# Nanobody design against a Bacteroidota NIPSNAP protein

Target, a NIPSNAP protein from Bacteroidota (possibly one domain): MKTLIAFFIISITSLSYGQTEKISMIDYVQVLNSNKAEALFYYQNNWEQLRIKAIEKGYIHSYQLLETEPTETEPYSFILITTYKNQLQFDASETNFNTLIEAGNGLKLMNKKKPGEFRKIISHNSAVIHWN

Starting nanobody, numbered sequentially: QVQLVESGGGLVQAGGSLRLSCAASGYDFSLYRAGWYRQAPGKERELVAGINRNGRSTYYADSVKGRFTISRDNAKNTVYLQMNSLKPEDTAVYYCAAEEDAYGPYDYWGQGTQVTVSS

Backbone model:
């Protein structure tokens, strides 16, 4: 009689003392061609509206749309933060956000300028760990 | 500006496989999420598969789950669509799309590559 032995692989994620399960994604946005008004409108009416819906659906924990003064060495004007409550929520982001994007009415713009004319993302941090 | 060029389309028999490639140039593609859309004659463009910047999160339309696989190689600025178990209803022009914000609508598009699946 042959005995069948099944091995289950259990992945255990551990947290250090004081660390939470939250994970953030941060994007650093440079305004181009002195078009801050176009860039802000773009983020408020597209990026932010998707986050409002995402919170309503339980797809993300929170978000922040922040503005800073650009410098020569740090030339970005906006900081975009999306916070997920845990790894499972972070891993589902592509499915969840594409569902929201495909249900929406497309890109909203302040005027005829296209996104590549008024802003670009110059850096990002993904999988940012939270200690509170 | 990002420029996207698709390749790998062609004629294939039902049950066969194709691998599409999307080569990005003009910027650091690792800052972009990407997707594959398709449009069959007389139909609206539909999102088939999506992938985030580091490849950890993916999306598939129900019609292609289990048959198609999206992947990326950021060192090569390239996104792939492996299409297996192809059906005649997969016949369409396939478009690569990219977006540099953290989840906004796609704003960069390739010109498309034709995929034709014969019965």
């Amino acid at each position: 009689m042959k005995t069948l032995i099944a091995f289950f692989i259990i992945s255990i994620t551990s947290l250090s003392y004081g660390q939470t399960e939250k994970i953030s994604m941060i994007d650093y946005v440079q305004v181009l061609n002195s078009n801050k008004a176009e860039a802000l409108f773009y983020y408020q009416n597209n990026w932010e509206q998707l986050r409002i819906k995402a919170i309503e659906k339980g797809y993300i924990h929170s978000y922040q749309l922040l503005e800073t003064e650009p410098t020569e060495t740090e030339p970005y004007s906006f900081i975009l933060i999306t916070t997920y409550k845990n790894q499972l929520q972070f891993d589902a982001s592509e499915t969840n956000f594409n569902t929201l994007i495909e249900a929406g009415n497309g890109l909203k713009l302040m005027n005829k300028k296209k996104p590549g004319e008024f802003r670009k993302i110059i850096s990002h941090n993904s999988a940012v760990i939270h200690w509170n | 500006q990002v420029q996207l060029v698709e390749s790998g389309g062609g004629l294939v028999q039902a049950g066969g496989s194709l691998r599409l490639s999307c080569a990005a140039s003009g910027y650091d593609f690792s800052l972009y999420r990407a997707g594959w859309y398709r449009q069959a004659p007389g139909k609206e463009r539909e999102l088939v598969a999506g992938i985030n910047r580091n490849g950890r999160s993916t999306y598939y339309a129900d019609s292609v789950k289990g048959r198609f696989t999206i992947s990326r190689d950021n060192a090569k600025n390239t996104v792939y669509l492996q299409m297996n178990s192809l059906k005649p209803e997969d016949t369409a022009v396939y478009y690569c799309a990219a977006e540099e914000d953290a989840y906004g609508p796609y704003d960069y598009w390739g010109q498309g590559t034709q995929v034709t699946v014969s019965s």

All structures and all gains, losses and ties described here were computed, not measured.

Trial 1. A34→M replaced a CDR1 alanine that only grazed target E94. Computed binding stayed about level, and the starting design remained the template. Methionine found no steady contact, although small contact changes appeared elsewhere.

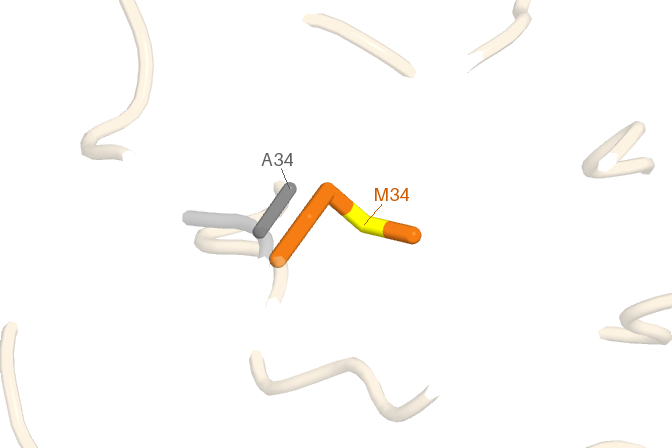
A34→M, with the old side chain gray and the new one orange; target residues, blue in other close-ups, are too distant to appear. The close-ups each come from a single predicted structure, whose polar contacts are dashed; a bond that most other predictions lack is treated as absent in the text.

Trial 2. Y27→G/I51→F changed a CDR1 tyrosine hydrogen-bonded to the target I121 backbone and a CDR2 isoleucine whose backbone bonded to target E94. The pair was inferior by the score. F51 kept its bond, but G27 made no steady contact. Either a looser CDR1 or the bulkier phenylalanine could have been responsible.

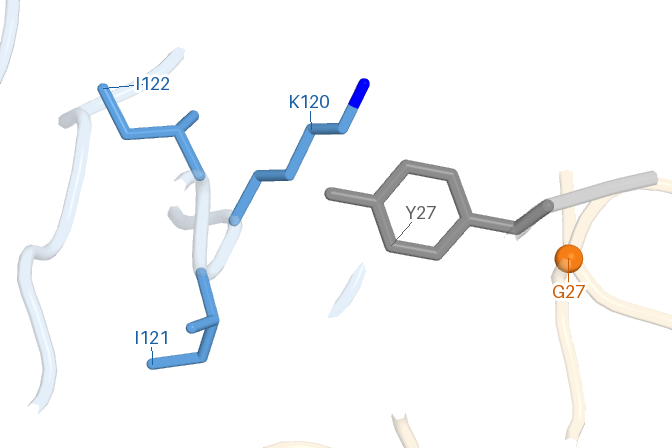
Y27→G beside target K120, I121 and I122.

Trial 3. T58→L/D101→I replaced a CDR2 threonine, backbone-bonded to target T95, and a CDR3 aspartate that hydrogen-bonded to target Y42 and Y43 and salt-bridged R119. The modelled interaction hardly changed. L58 lost its bond, while I101 packed against target Y42, Y43 and W47, suggesting that hydrophobic contact could offset the polar losses.

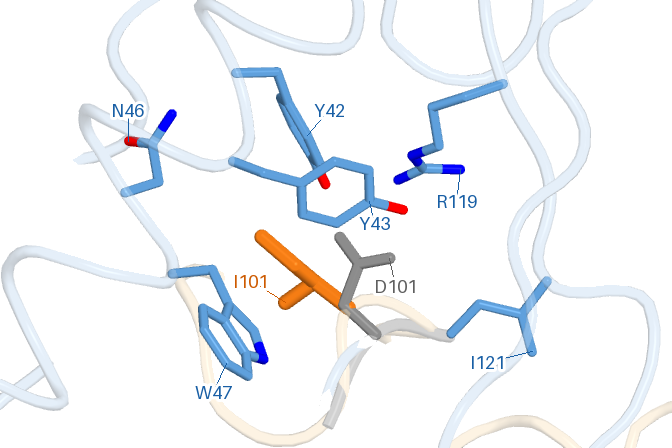
D101→I among target Y42, Y43, W47 and R119.

Trial 4. R33→L replaced the CDR1 arginine that formed a salt bridge with target E94 and a hydrogen bond with N98. Computed binding went down sharply. No reliable binding arrangement emerged, plausibly because leucine could supply neither polar interaction.

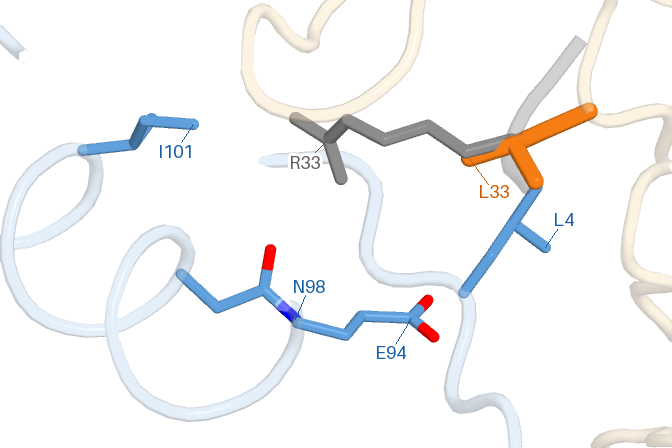
R33→L with target E94, N98 and I101.

Trial 5. R33→G changed the same partner of target E94 and N98. This swap was predicted to destabilize the complex severely. Again the nanobody could not be placed with confidence, which pointed to a need for a long, positive side chain here.

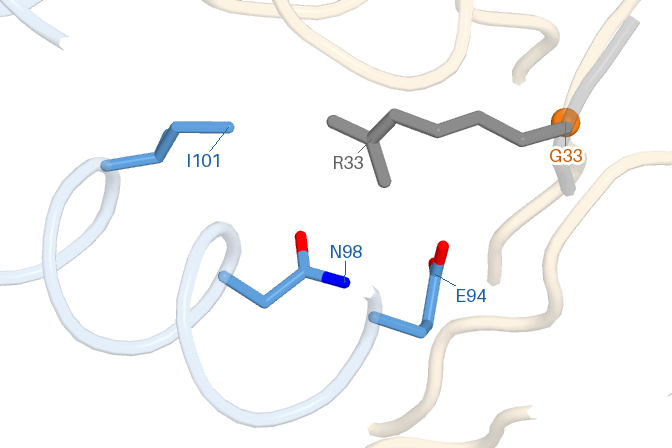
R33→G with target E94, N98 and I101.

Trial 6. N54→D altered a CDR2 asparagine in marginal contact with target S126. The variant was superior by the score and became the template. Aspartate had no steady target partner, so the contacts did not explain the gain.

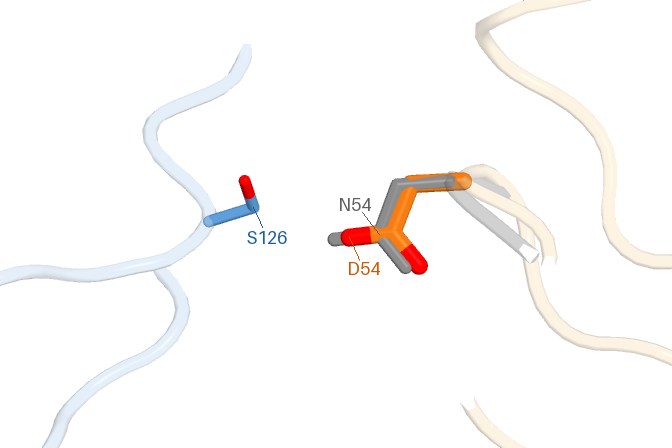
N54→D near target S126.

Trial 7. R33→K/D101→S changed the arginine facing target E94 and N98 and the aspartate contacting target Y42, Y43, R119 and I121. The modelled interaction got weaker. Lysine preserved both of arginine's bonds, whereas serine kept only faint contacts. That made D101→S the likelier cause, though it was not tested alone.

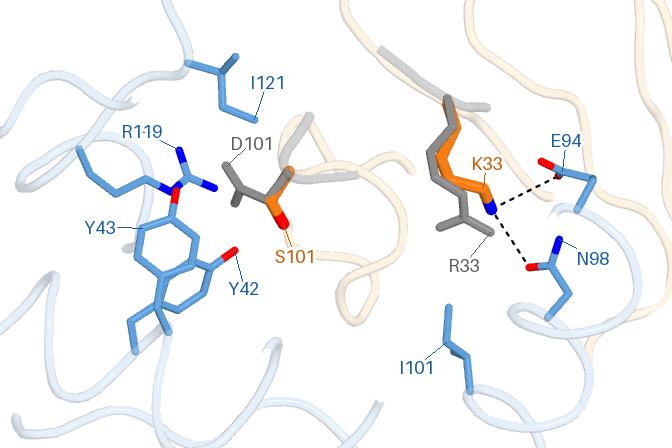
R33→K/D101→S with target Y42, Y43, E94, N98 and R119.

Trial 8. G50→E/S57→R, both in CDR2, replaced a glycine lying near target E94 and N98 and a serine bonded to the target backbone at D91 and E94. Computed binding went down steeply. R57 reached target F90 and S93, but E50 sat close to target E94, and binder R33 lost both its bonds. Repulsion between the glutamates probably contributed.

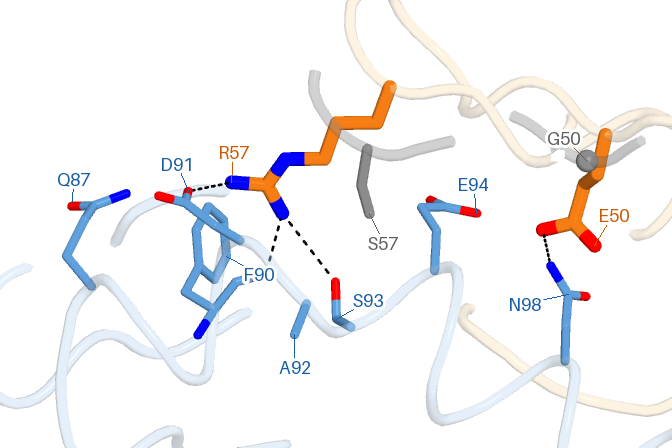
G50→E/S57→R with target F90, D91, S93, E94 and N98.

Trial 9. N52→S/E99→S/E100→Q/G104→V spanned CDR2 and CDR3. N52 had bonded through its backbone to target E94, E100 had salt-bridged target R119 and contacted K120 and I121, and the other two had scarcely met the target. The set was predicted to stabilize the complex and became the template. S52 kept the backbone bond, S99 stayed peripheral, Q100 hydrogen-bonded to target R119, and V104 nestled against target N46 and W47. The added packing may have helped, but no swap was isolated.

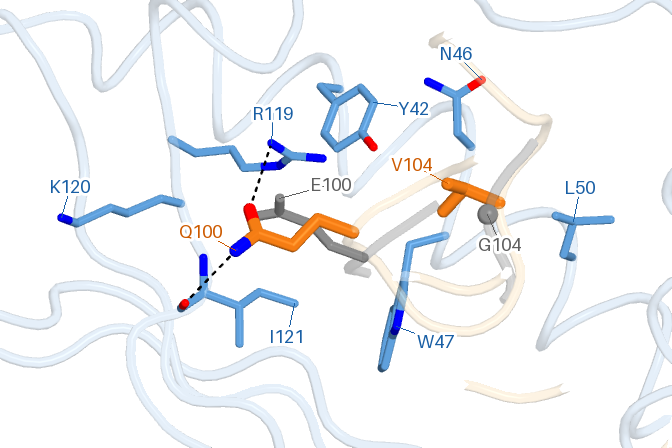
E100→Q/G104→V with target N46, W47, R119, K120 and I121.

Trial 10. A34→M/Y108→L changed CDR1 and CDR3 residues that merely brushed target E94 and G116, respectively. Computed binding went up, and both swaps entered the template. Neither gained a contact that explained this. The tie in trial 1 hinted at Y108→L, although the template had since changed.

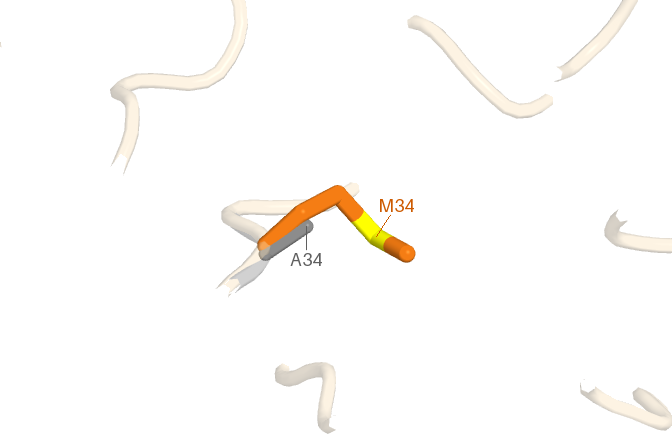
A34→M, with no target residue near enough to show.

Trial 11. G50→Y/R53→N replaced the glycine near target E94 and N98 and a CDR2 arginine salt-bridged to target D27. The result was far inferior by the score. Tyrosine made contacts of its own, but the D27 bridge vanished, as did the backbone bonds from binder I51 and S52 to target E94. Crowding at position 50 and the lost charge were both plausible causes.

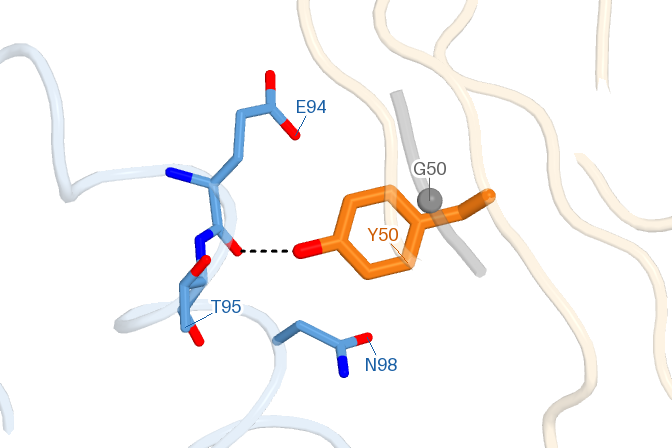
G50→Y against target E94, T95 and N98.

Trial 12. S52→D/T58→S/Y59→R/Y106→W changed two residues backbone-bonded to target E94 and T95, a CDR2 tyrosine lying across target E94, T95 and N98, and a CDR3 tyrosine at that patch's edge. The modelled interaction got much weaker. D52 brought negative charge near target E94, S58 lost its bond, R59 packed only against target N98, and W106 remained peripheral. Repulsion and reduced packing probably loosened CDR2 together.

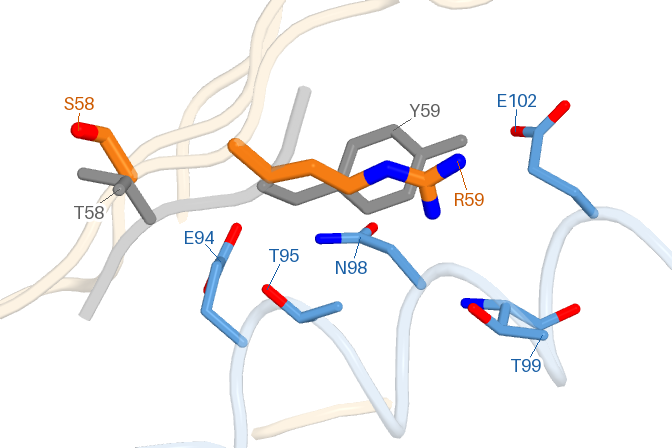
T58→S/Y59→R with target E94, T95, N98 and E102.

Trial 13. M34→A/S52→N/Q100→E/V104→G restored four starting residues. M34 had grazed target E94, S52 had bonded to it, Q100 had contacted target K120 and I121, and V104 had rested against target Y42, N46 and W47. The set was predicted to destabilize the complex greatly. E100 regained its bridge to target R119, but G104 gave up the packing, and binder R33, N52 and S57 lost bonds to target E94. The cost could not be assigned to one swap.

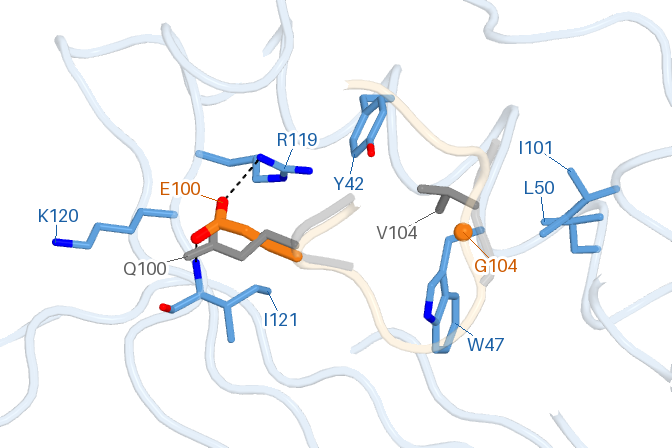
Q100→E/V104→G with target Y42, W47, R119, K120 and I121.

Trial 14. S52→Q lengthened the residue whose backbone bonded to target E94. Computed binding went down. Glutamine leaned against that glutamate instead, binder R33 lost both its bonds, and binder S57 lost its bond to target D91. The larger side chain may have displaced its neighbours.

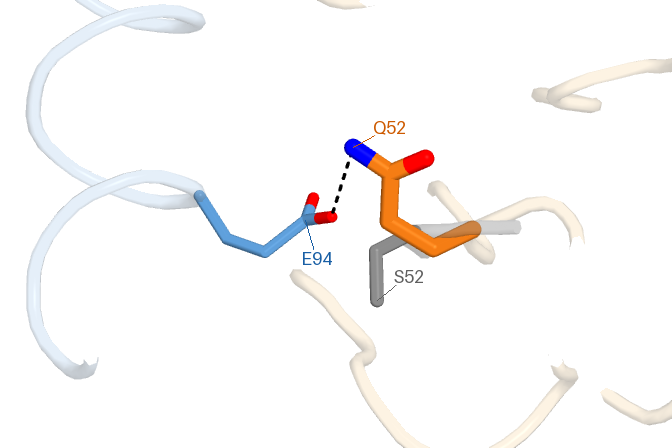
S52→Q beside target E94.

Trial 15. L31→F/S99→L/Y103→Q/Y106→N changed three lightly contacting residues and CDR3's Y103, which had hydrogen-bonded to target R51, S93 and E94 and packed against F97. By the score, this variant was markedly inferior. F31 reached target I122, but Q103 kept none of the tyrosine's interactions, and L99 and N106 had no steady partners. Losing the ring and hydroxyl at 103 was the likeliest cause, though not isolated.

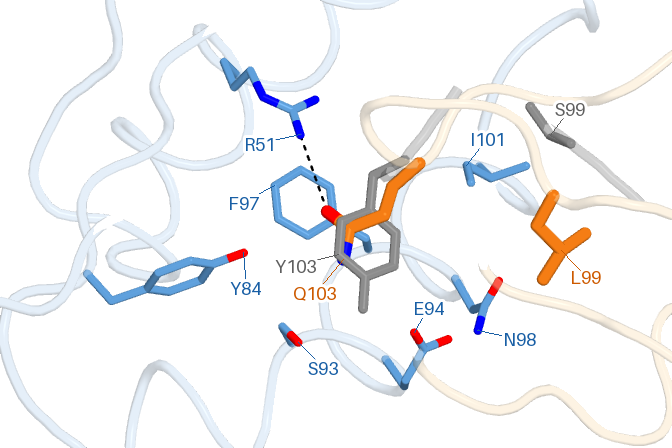
S99→L/Y103→Q with target R51, S93, E94 and F97.

Trial 16. S52→N/R56→S/V104→G/D107→E replaced the serine bonded to target E94, a CDR2 arginine on target F90, the valine on target Y42, N46 and W47, and a CDR3 aspartate contacting target P115 and R119. The modelled interaction was essentially unchanged, and the template stayed. E107 kept aspartate's contacts, the other three largely lost theirs, and binder R33 lost its bonds. New contacts from binder Y27 and Q100 to target R119–I121 may have compensated. Since trial 13 shared S52→N/V104→G, the effect of that pair probably depended on the accompanying swaps.

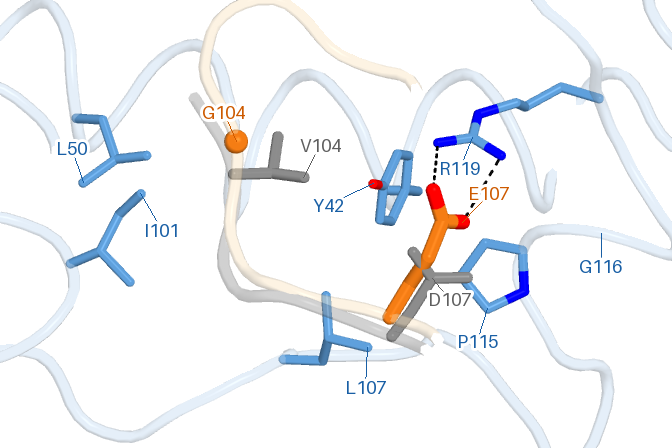
V104→G/D107→E with target Y42, L50, I101, P115 and R119.

The best design was the template from trial 10, carrying A34→M/N52→S/N54→D/E99→S/E100→Q/G104→V/Y108→L. It was far superior to the start by the score, and its interface was predicted with confidence.

Final sequence: QVQLVESGGGLVQAGGSLRLSCAASGYDFSLYRMGWYRQAPGKERELVAGISRDGRSTYYADSVKGRFTISRDNAKNTVYLQMNSLKPEDTAVYYCAASQDAYVPYDLWGQGTQVTVSS

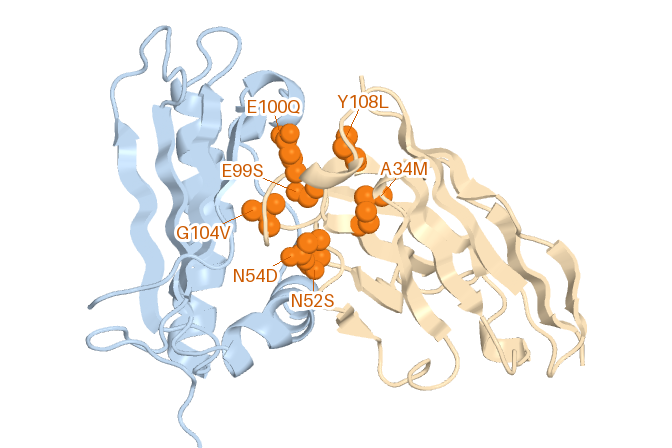
The final complex, with the target pale blue, the binder pale orange and side chains that differ from the start as orange spheres.

The predictions favored a binder that surrounded target E94 and N98. This meant a positive side chain at binder position 33, where lysine kept arginine's bonds, and apparently tyrosines at 59 and 103 and small residues at 50 and 52. Binder R53 paired with target D27, while framework Y37 and L47, never varied, contacted target E102.

On the target's Y42, Y43 and W47 patch, binder position 101 accepted a hydrogen-bonding aspartate or a hydrophobic isoleucine, and valine at 104 added packing without being indispensable. Binder Q100 lay along target K120 and I121, and either acidic residue at 107 paired with target R119. Binder D54 and the M34/L108 pair improved computed binding without clear contacts.

The predictions disfavored leucine or glycine at binder position 33 and glutamine at 52. Less certainly, because the swaps came in groups, they also argued against acidic residues at 50 or 52, bulk at 50, serine at 101 and loss of the tyrosine at 103.